# Mutational analysis of a nanobody against a Campylobacter ABM domain protein

The target was an ABM domain-containing protein, or possibly one domain of it, from an unclassified Campylobacter. Its site was largely helical, mixing hydrophobic and charged side chains.

Target sequence: MNEQISIVVITKPVNSDIKVVKEVIEKAVNSAFNEAGTLMYEWSINGDELHVIERYKDKEAVLAHIKNLASLVEELPKLGVTSKFYIYGEVGDEVKKLLEPRGAVFMSKIGGFIK

Starting nanobody: QVQLQESGGGLVQAGGSLRLSCAASGSIRDFNLMDWDRQAPGKQRELVATISSDGNTRYADSVKGRFTISRDNAKNTVYLQMNSLKPEDTAVYYCNALGNYNRFYFKSYWGQGTQVTVSS

Modelled complex:
């Protein structure tokens, strides 16, 4: 039942012009929209601090997103450098091996619910 | 720049077997993962099987016990042996490789796909 995974990625500072940032995000959003297991994918900005908040059906959906987003690799660096990278839920060893070296912090759930 | 080329698709009757091949134009030793995904008409692409650089494998529940992923590093080729095929297995099958771009980003390489059609 509690198979869903949430991810928060924070980029700060954002060094690129806002037009470039919006163009890259539009591509990422369009790509993620076609991913069957991606339930939420929302980008927000305050000054030079850019957040994406993501929710996935399960750990397989996370892997699918990683592979799909990796097709946009020439665009993503235009946003800036990831400064915070948090993962909520049980992603399994394969996803951990991919993301831990990239600074992912795996959070343990200590309460709450999803209706 | 690595290129992936699938082969081995075709028409087969239910209960039959096919072996798909994915030949890479460069070394496959350095990829984090190599996968077979599939996409049936009107459906989203789904993972079928994955093999890590360490040789660890994972399978979608729908294909466990019927499909086997393997790799030959000397030939830079990944295989998918598909046994006991069902009409539900009808899809375009894609080879995917997940490599490193830099310390933060991955780079994904996709083949063009090969059609598998399973008739009843």
């Amino acid at each position: 039942m509690n198979e869903q995974i949430s991810i928060v990625v924070i980029t700060k500072p954002v060094n690129s012009d806002i037009k470039v940032v919006k163009e890259v995000i539009e591509k990422a959003v369009n790509s993620a929209f076609n991913e069957a297991g991606t339930l939420m994918y929302e980008w927000s900005i305050n000054g030079d601090e850019l957040h994406v908040i993501e929710r996935y059906k399960d750990k397989e959906a996370v892997l699918a997103h990683i592979k799909n987003l990796a097709s946009l690799v020439e665009e993503l660096p235009k946003l800036g450098v990831t400064s915070k990278f948090y993962i909520y839920g049980e992603v399994g060893d394969e996803v951990k091996k991919l993301l831990e070296p990239r600074g992912a912090v795996f959070m343990s759930k200590i309460g709450g619910f999803i209706k | 720049q690595v290129q992936l080329q699938e082969s081995g698709g075709g028409l087969v009757q239910a209960g039959g077997s096919l072996r798909l091949s994915c030949a890479a134009s460069g070394s496959i030793r350095d990829f984090n993962l190599m996968d077979w995904d599939r996409q049936a008409p009107g459906k989203q692409r789904e993972l079928v099987a994955t093999i890590s650089s360490d040789g660890n494998t994972r399978y979608a529940d729908s294909v466990k016990g019927r499909f086997t992923i393997s790799r030959d590093n000397a030939k830079n080729t990944v295989y998918l042996q598909m046994n006991s095929l069902k009409p539900e297995d009808t899809a375009v099958y894609y080879c995917n490789a997940l490599g490193n771009y830099n310390r933060f980003y991955f780079k994904s390489y996709w083949g063009q796909g090969t059609q598998v059609t399973v008739s009843s």

All structures and effects on binding reported here came from computation rather than experiment. Residues are numbered sequentially along each chain, not by an antibody scheme.

Initially, the binder's CDR3 lay against target Ile66, Ala70, Val73, Leu76, Pro77, Leu98 and Arg102, while binder Asp35 and Asp37 formed salt bridges with target Lys67. Each trial mutated the best design so far, termed the parent sequence, and was compared with it.

## Tyr101→Asn

Tyr101→Asn in CDR3 was computed to be strongly unfavorable. The tyrosine had rested on target Val73, and the variant could not be placed reliably. A short polar amide probably could not replace an aromatic ring on this hydrophobic surface.

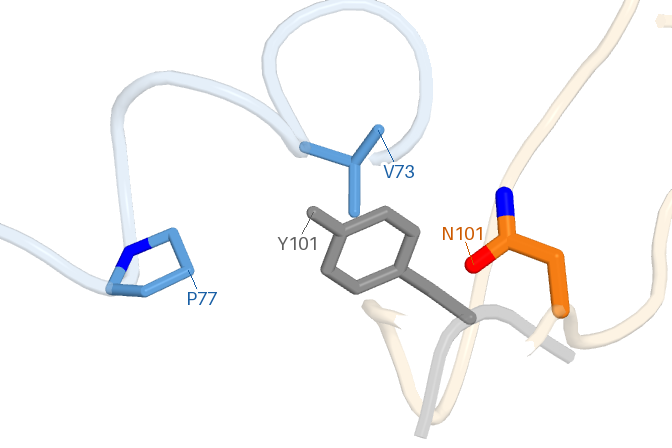
Tyr101→Asn laid onto the parent's pose, with the old side chain gray, the new one orange, and target Val73 and Pro77 blue. Only one of the repeated predictions is pictured each time, with dashes for its possible hydrogen bonds; the description keeps to bonds found in a majority of the models.

## Asn56→Gly

Asn56→Gly in CDR2 left predicted affinity essentially unchanged. The asparagine had only grazed target Lys97, so little seemed lost when glycine made no stable contact.

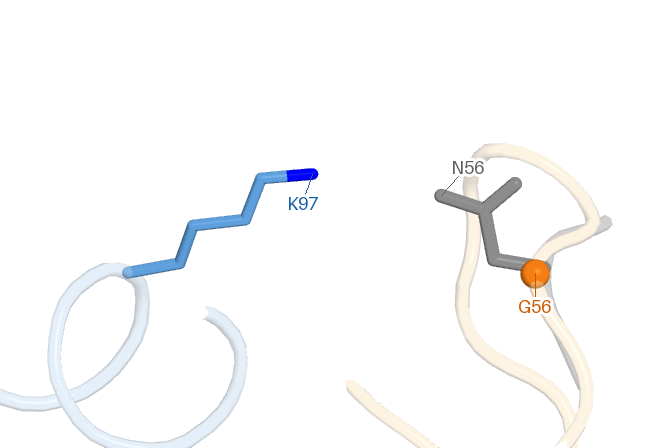
Asn56→Gly beside target Lys97.

## Arg103→Pro and Phe106→Leu

With Arg103→Pro and Phe106→Leu in CDR3, computed binding held level. Both residues at position 103 merely brushed target Arg102. The smaller leucine kept phenylalanine's contacts with target Leu98 and Arg102 but lost Ile66 and Leu99. Nearby, binder Phe104 and Tyr105 lost hydrogen bonds, while Tyr105 gained packing against target Val73.

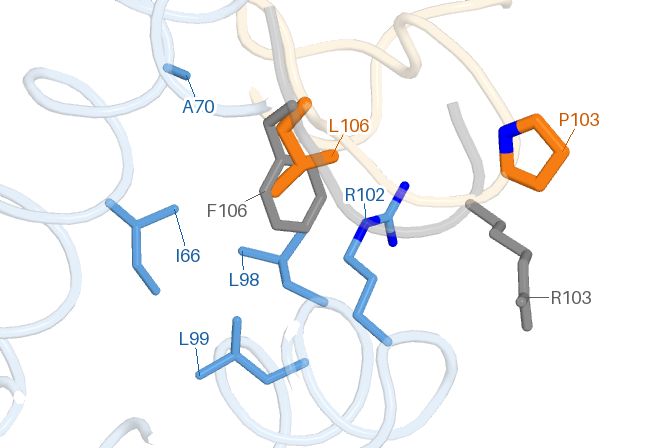
Arg103→Pro and Phe106→Leu with target Ile66, Leu98, Leu99 and Arg102.

## Asn56→Phe

Asn56→Phe was computed to be neutral. A glancing contact with target Lys97 gave way to one with Glu94, suggesting that this position was too peripheral to bury a ring.

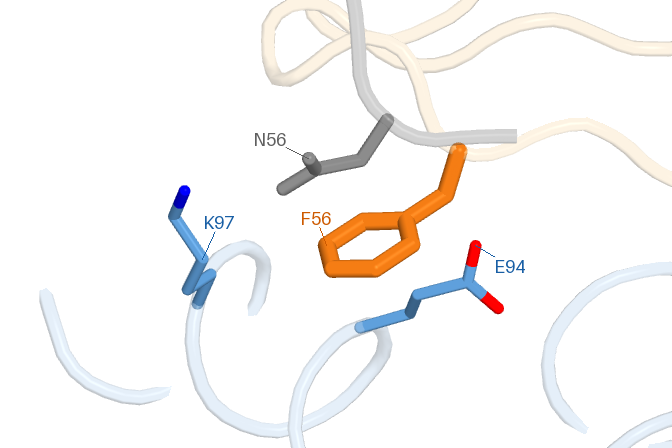
Asn56→Phe beside target Glu94 and Lys97.

## Leu33→His and Phe106→Trp

The combination of Leu33→His in CDR1 and Phe106→Trp in CDR3 underperformed in silico. Leucine had contacted target Glu94, and phenylalanine the patch around target Ile66 and Leu98; the variant had no dependable pose. Histidine's polarity or tryptophan's bulk could have been responsible.

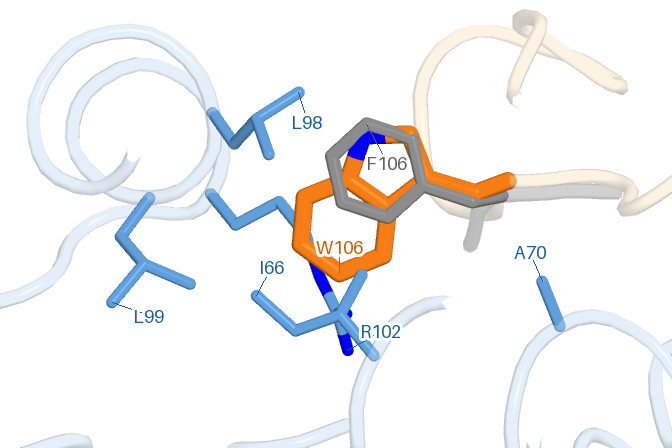
Phe106→Trp with target Ile66, Leu98, Leu99 and Arg102.

## Asn32→His

Predicted affinity increased with Asn32→His in CDR1, and the variant became the parent sequence. Both side chains lay against target Leu98, but the flat imidazole may have covered it more fully. The gain came although binder Phe104 lost contact with target Val81, and binder Tyr105 its backbone hydrogen bond to target Arg102.

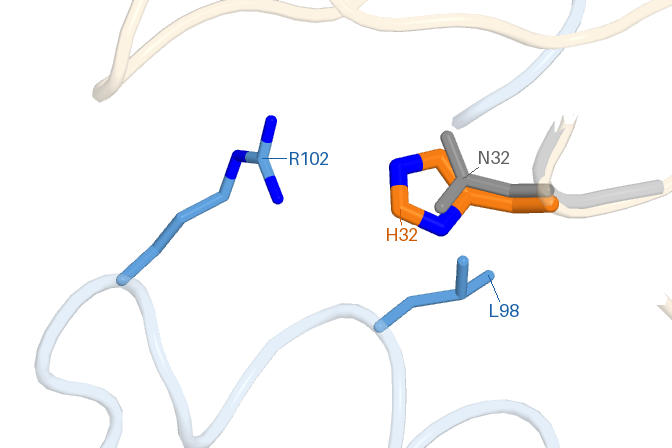
Asn32→His beside target Leu98 and Arg102.

## Phe106→Leu

Alone, Phe106→Leu made no appreciable difference to computed binding and was not retained. Of phenylalanine's target partners, leucine kept only Arg102. New framework contacts may have compensated: binder Gln44 met target Ala36, and binder Arg45 hydrogen-bonded to target Asn68.

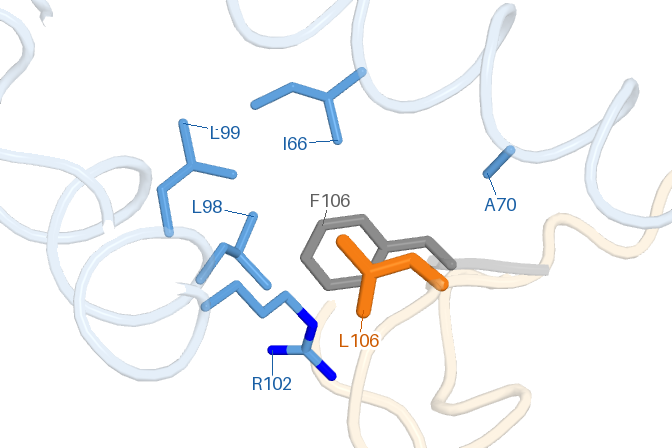
Phe106→Leu with target Ile66, Leu98, Leu99 and Arg102.

## Asp54→Trp, Tyr101→Phe and Ser108→Lys

Asp54→Trp in CDR2, with Tyr101→Phe and Ser108→Lys in CDR3, roughly matched the parent sequence in silico. Tryptophan exchanged a salt bridge to target Lys97 for packing against Glu94, Lys97 and Leu98. Phenylalanine stayed on target Val73 but, lacking a hydroxyl, lost the parent's hydrogen bond to Glu74. Lysine lay against target Lys67 and Ala70 without serine's hydrogen bonds. Gains and losses may have cancelled.

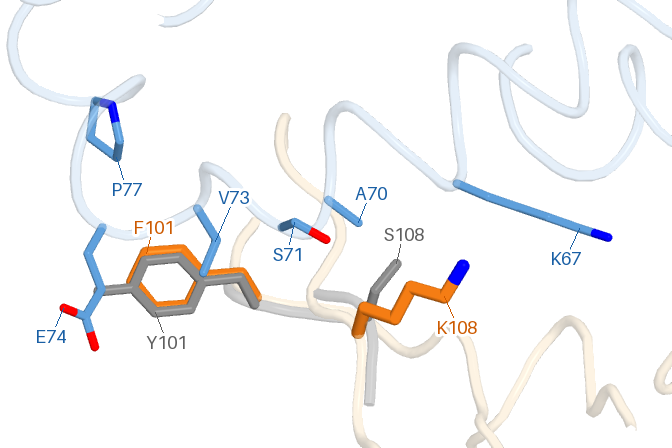
Tyr101→Phe and Ser108→Lys with target Lys67, Ala70, Val73 and Glu74.

## Asp35→Glu, Tyr101→Leu and Phe104→Ile

Computed binding went down when Asp35→Glu in CDR1 accompanied Tyr101→Leu and Phe104→Ile in CDR3. Glutamate preserved the salt bridge to target Lys67, and isoleucine the backbone hydrogen bond to target Arg102. Leucine contacted target Val73 and Pro77 but could not hydrogen-bond to Glu74. Losing the tyrosine ring was a plausible cause, although it was not isolated here.

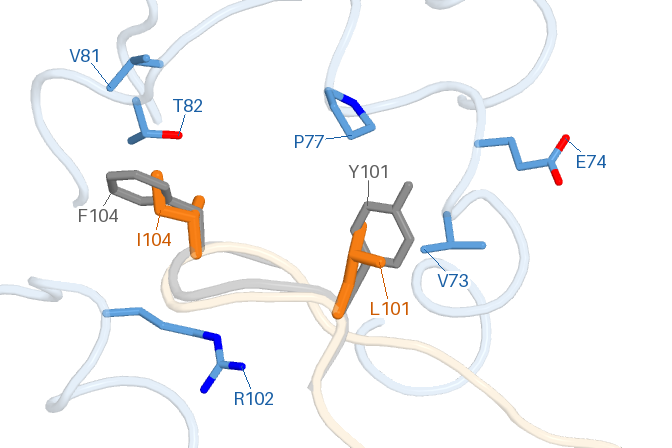
Tyr101→Leu and Phe104→Ile with target Val73, Glu74, Pro77 and Arg102.

## Tyr101→Leu and Tyr105→Leu

Predicted affinity decreased sharply with Tyr101→Leu and Tyr105→Leu. These CDR3 tyrosines had together engaged target Val73, Glu74, Leu76 and Pro77, and no reliable pose emerged without them. Hydrophobicity alone was apparently insufficient along this helix.

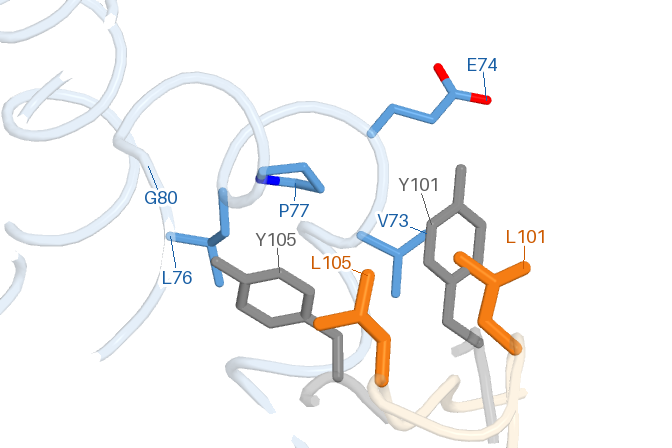
Tyr101→Leu and Tyr105→Leu with target Val73, Glu74, Leu76 and Pro77.

## Tyr105→Arg and Phe106→Tyr

The CDR3 pair Tyr105→Arg and Phe106→Tyr was computed to be highly unfavorable. The variant's placement was uncertain, leaving its contacts unknown. Arginine brought charge where tyrosine had covered target Leu76 and Pro77, and the new tyrosine added a hydroxyl where phenylalanine had met target Ile66, Leu98 and Leu99. Either could have been costly to bury.

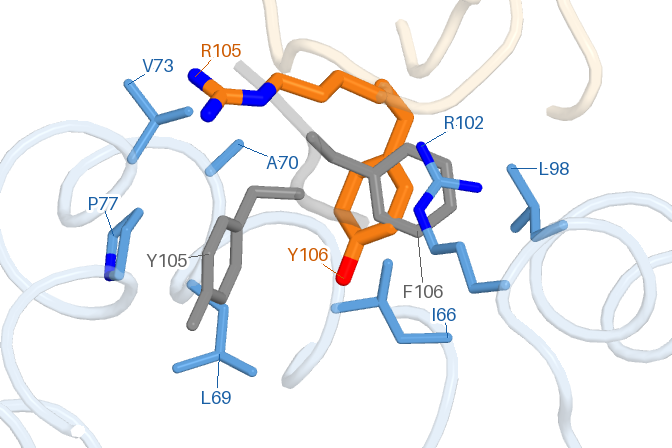
Tyr105→Arg and Phe106→Tyr with target Ile66, Val73, Pro77 and Leu98.

## Ser52→Thr and Asn96→Met

The variant with Ser52→Thr in CDR2 and Asn96→Met in CDR3 outperformed the parent sequence in silico and replaced it. Threonine, like serine, scarcely reached target Glu94. Methionine settled against target Lys67, which the parent's asparagine had only skimmed, and binder Ser108 traded a hydrogen bond to that lysine's backbone for one to target Ser71. Methionine may have suited lysine's aliphatic stem, but neither mutation was tested alone.

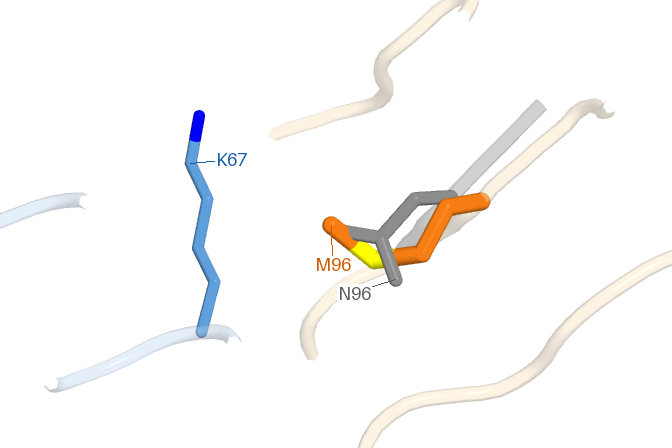
Asn96→Met beside target Lys67.

## Phe106→Leu in the Thr52 and Met96 background

On the updated parent sequence, Phe106→Leu was again computed to be neutral and was set aside. Leucine contacted target Leu98 and Arg102 but not Ile66 or Leu99, and binder Phe104 lost its backbone hydrogen bond to target Arg102. The ring's extra reach appeared dispensable.

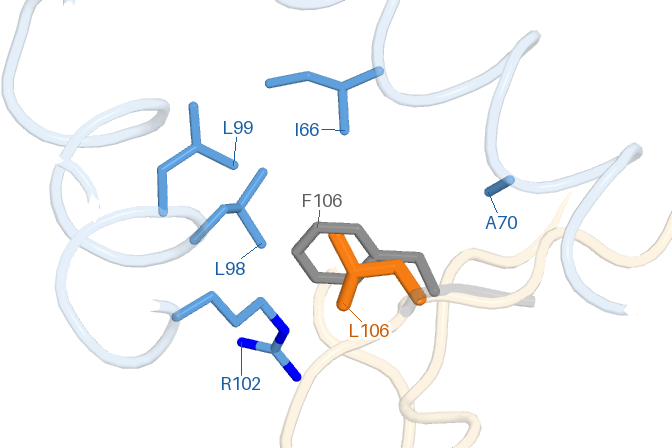
Phe106→Leu among target Ile66, Ala70, Leu98, Leu99 and Arg102.

## Leu33→Met, Asn56→Ser and Phe106→Leu

Computed binding went up with Leu33→Met, Asn56→Ser and Phe106→Leu, and all were carried forward. Binder Leu33 had contacted only target Lys67 in this parent, whereas the longer, flexible methionine also reached Leu63 and Glu94. Position 56 remained without stable contact, Leu106 kept target Leu98 and Arg102, and binder Asp54 lost its salt bridge to target Lys97. Because Phe106→Leu alone had been neutral, methionine was the likeliest contributor, though unproven.

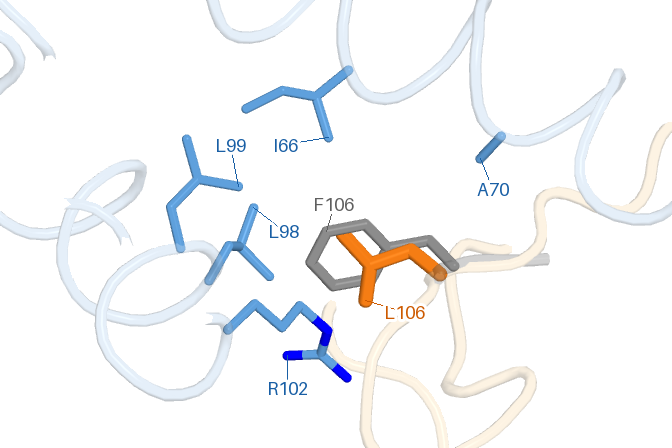
Phe106→Leu with target Ile66, Leu98, Leu99 and Arg102.

## Leu98→Trp, Asn100→Tyr and Phe104→Asp

Together, Leu98→Trp, Asn100→Tyr and Phe104→Asp in CDR3 greatly decreased predicted affinity. The leucine had sat against target Lys67 and Leu98, while asparagine hydrogen-bonded to target Arg102 and phenylalanine grazed it. The nanobody now adopted another pose, with tryptophan on target Lys22 and Glu26, tyrosine unengaged, and aspartate brushing target Phe33. Added bulk may have prevented the original fit.

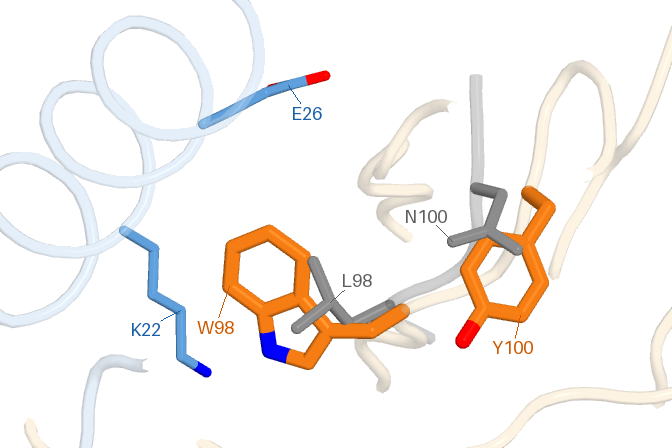
Leu98→Trp and Asn100→Tyr with target Lys22 and Glu26, the parent laid onto the new pose.

## Tyr101→Thr, Arg103→Tyr and Tyr105→Pro

The CDR3 variant Tyr101→Thr, Arg103→Tyr and Tyr105→Pro underperformed severely in silico and yielded no trustworthy pose. Binder Arg103 had been marginal, but the original tyrosines had covered target Val73, Glu74, Leu76 and Pro77. Their removal probably dominated, and proline may also have distorted the loop.

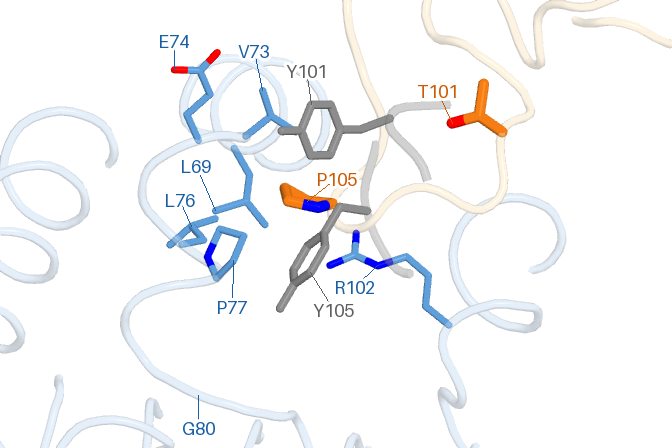
Tyr101→Thr and Tyr105→Pro with target Val73, Glu74, Leu76 and Pro77.

## The resulting design

The best design carried Asn32→His, Leu33→Met, Ser52→Thr, Asn56→Ser, Asn96→Met and Phe106→Leu. It far outperformed the starting nanobody in silico, and its interface was predicted with confidence.

Final sequence: QVQLQESGGGLVQAGGSLRLSCAASGSIRDFHMMDWDRQAPGKQRELVATITSDGSTRYADSVKGRFTISRDNAKNTVYLQMNSLKPEDTAVYYCMALGNYNRFYLKSYWGQGTQVTVSS

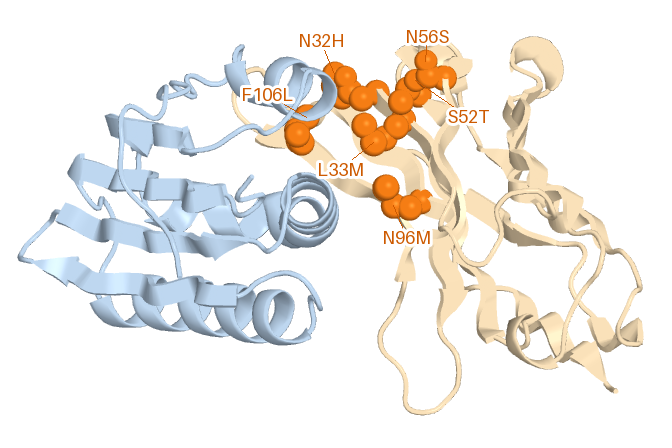
The final complex, with the target pale blue, the binder pale orange and the mutated side chains as orange spheres.

The predictions favored aromatic residues at binder positions 101 and 105, covering target Val73, Glu74, Leu76 and Pro77. Around target Lys67, they favored acidic binder Asp35 flanked by the flexible hydrophobic side chains of Met33, Met96 and Leu98, although both methionines arrived with other mutations. Binder His32, against target Leu98, was the only gain isolated by a single mutation. Small polar binder residues supplied hydrogen bonds: Asn100 to target Arg102, and Ser108 to target Lys67, Ala70 and Ser71.

Binder position 56 was permissive, and position 106 accepted phenylalanine or leucine against target Leu98 and Arg102. On the evidence of combined mutations only, the predictions disfavored tryptophan or tyrosine at 106 and bulky aromatics at 98 and 100. Most consistently, they argued against removing the rings at 101 and 105, since every variant lacking either lost predicted affinity.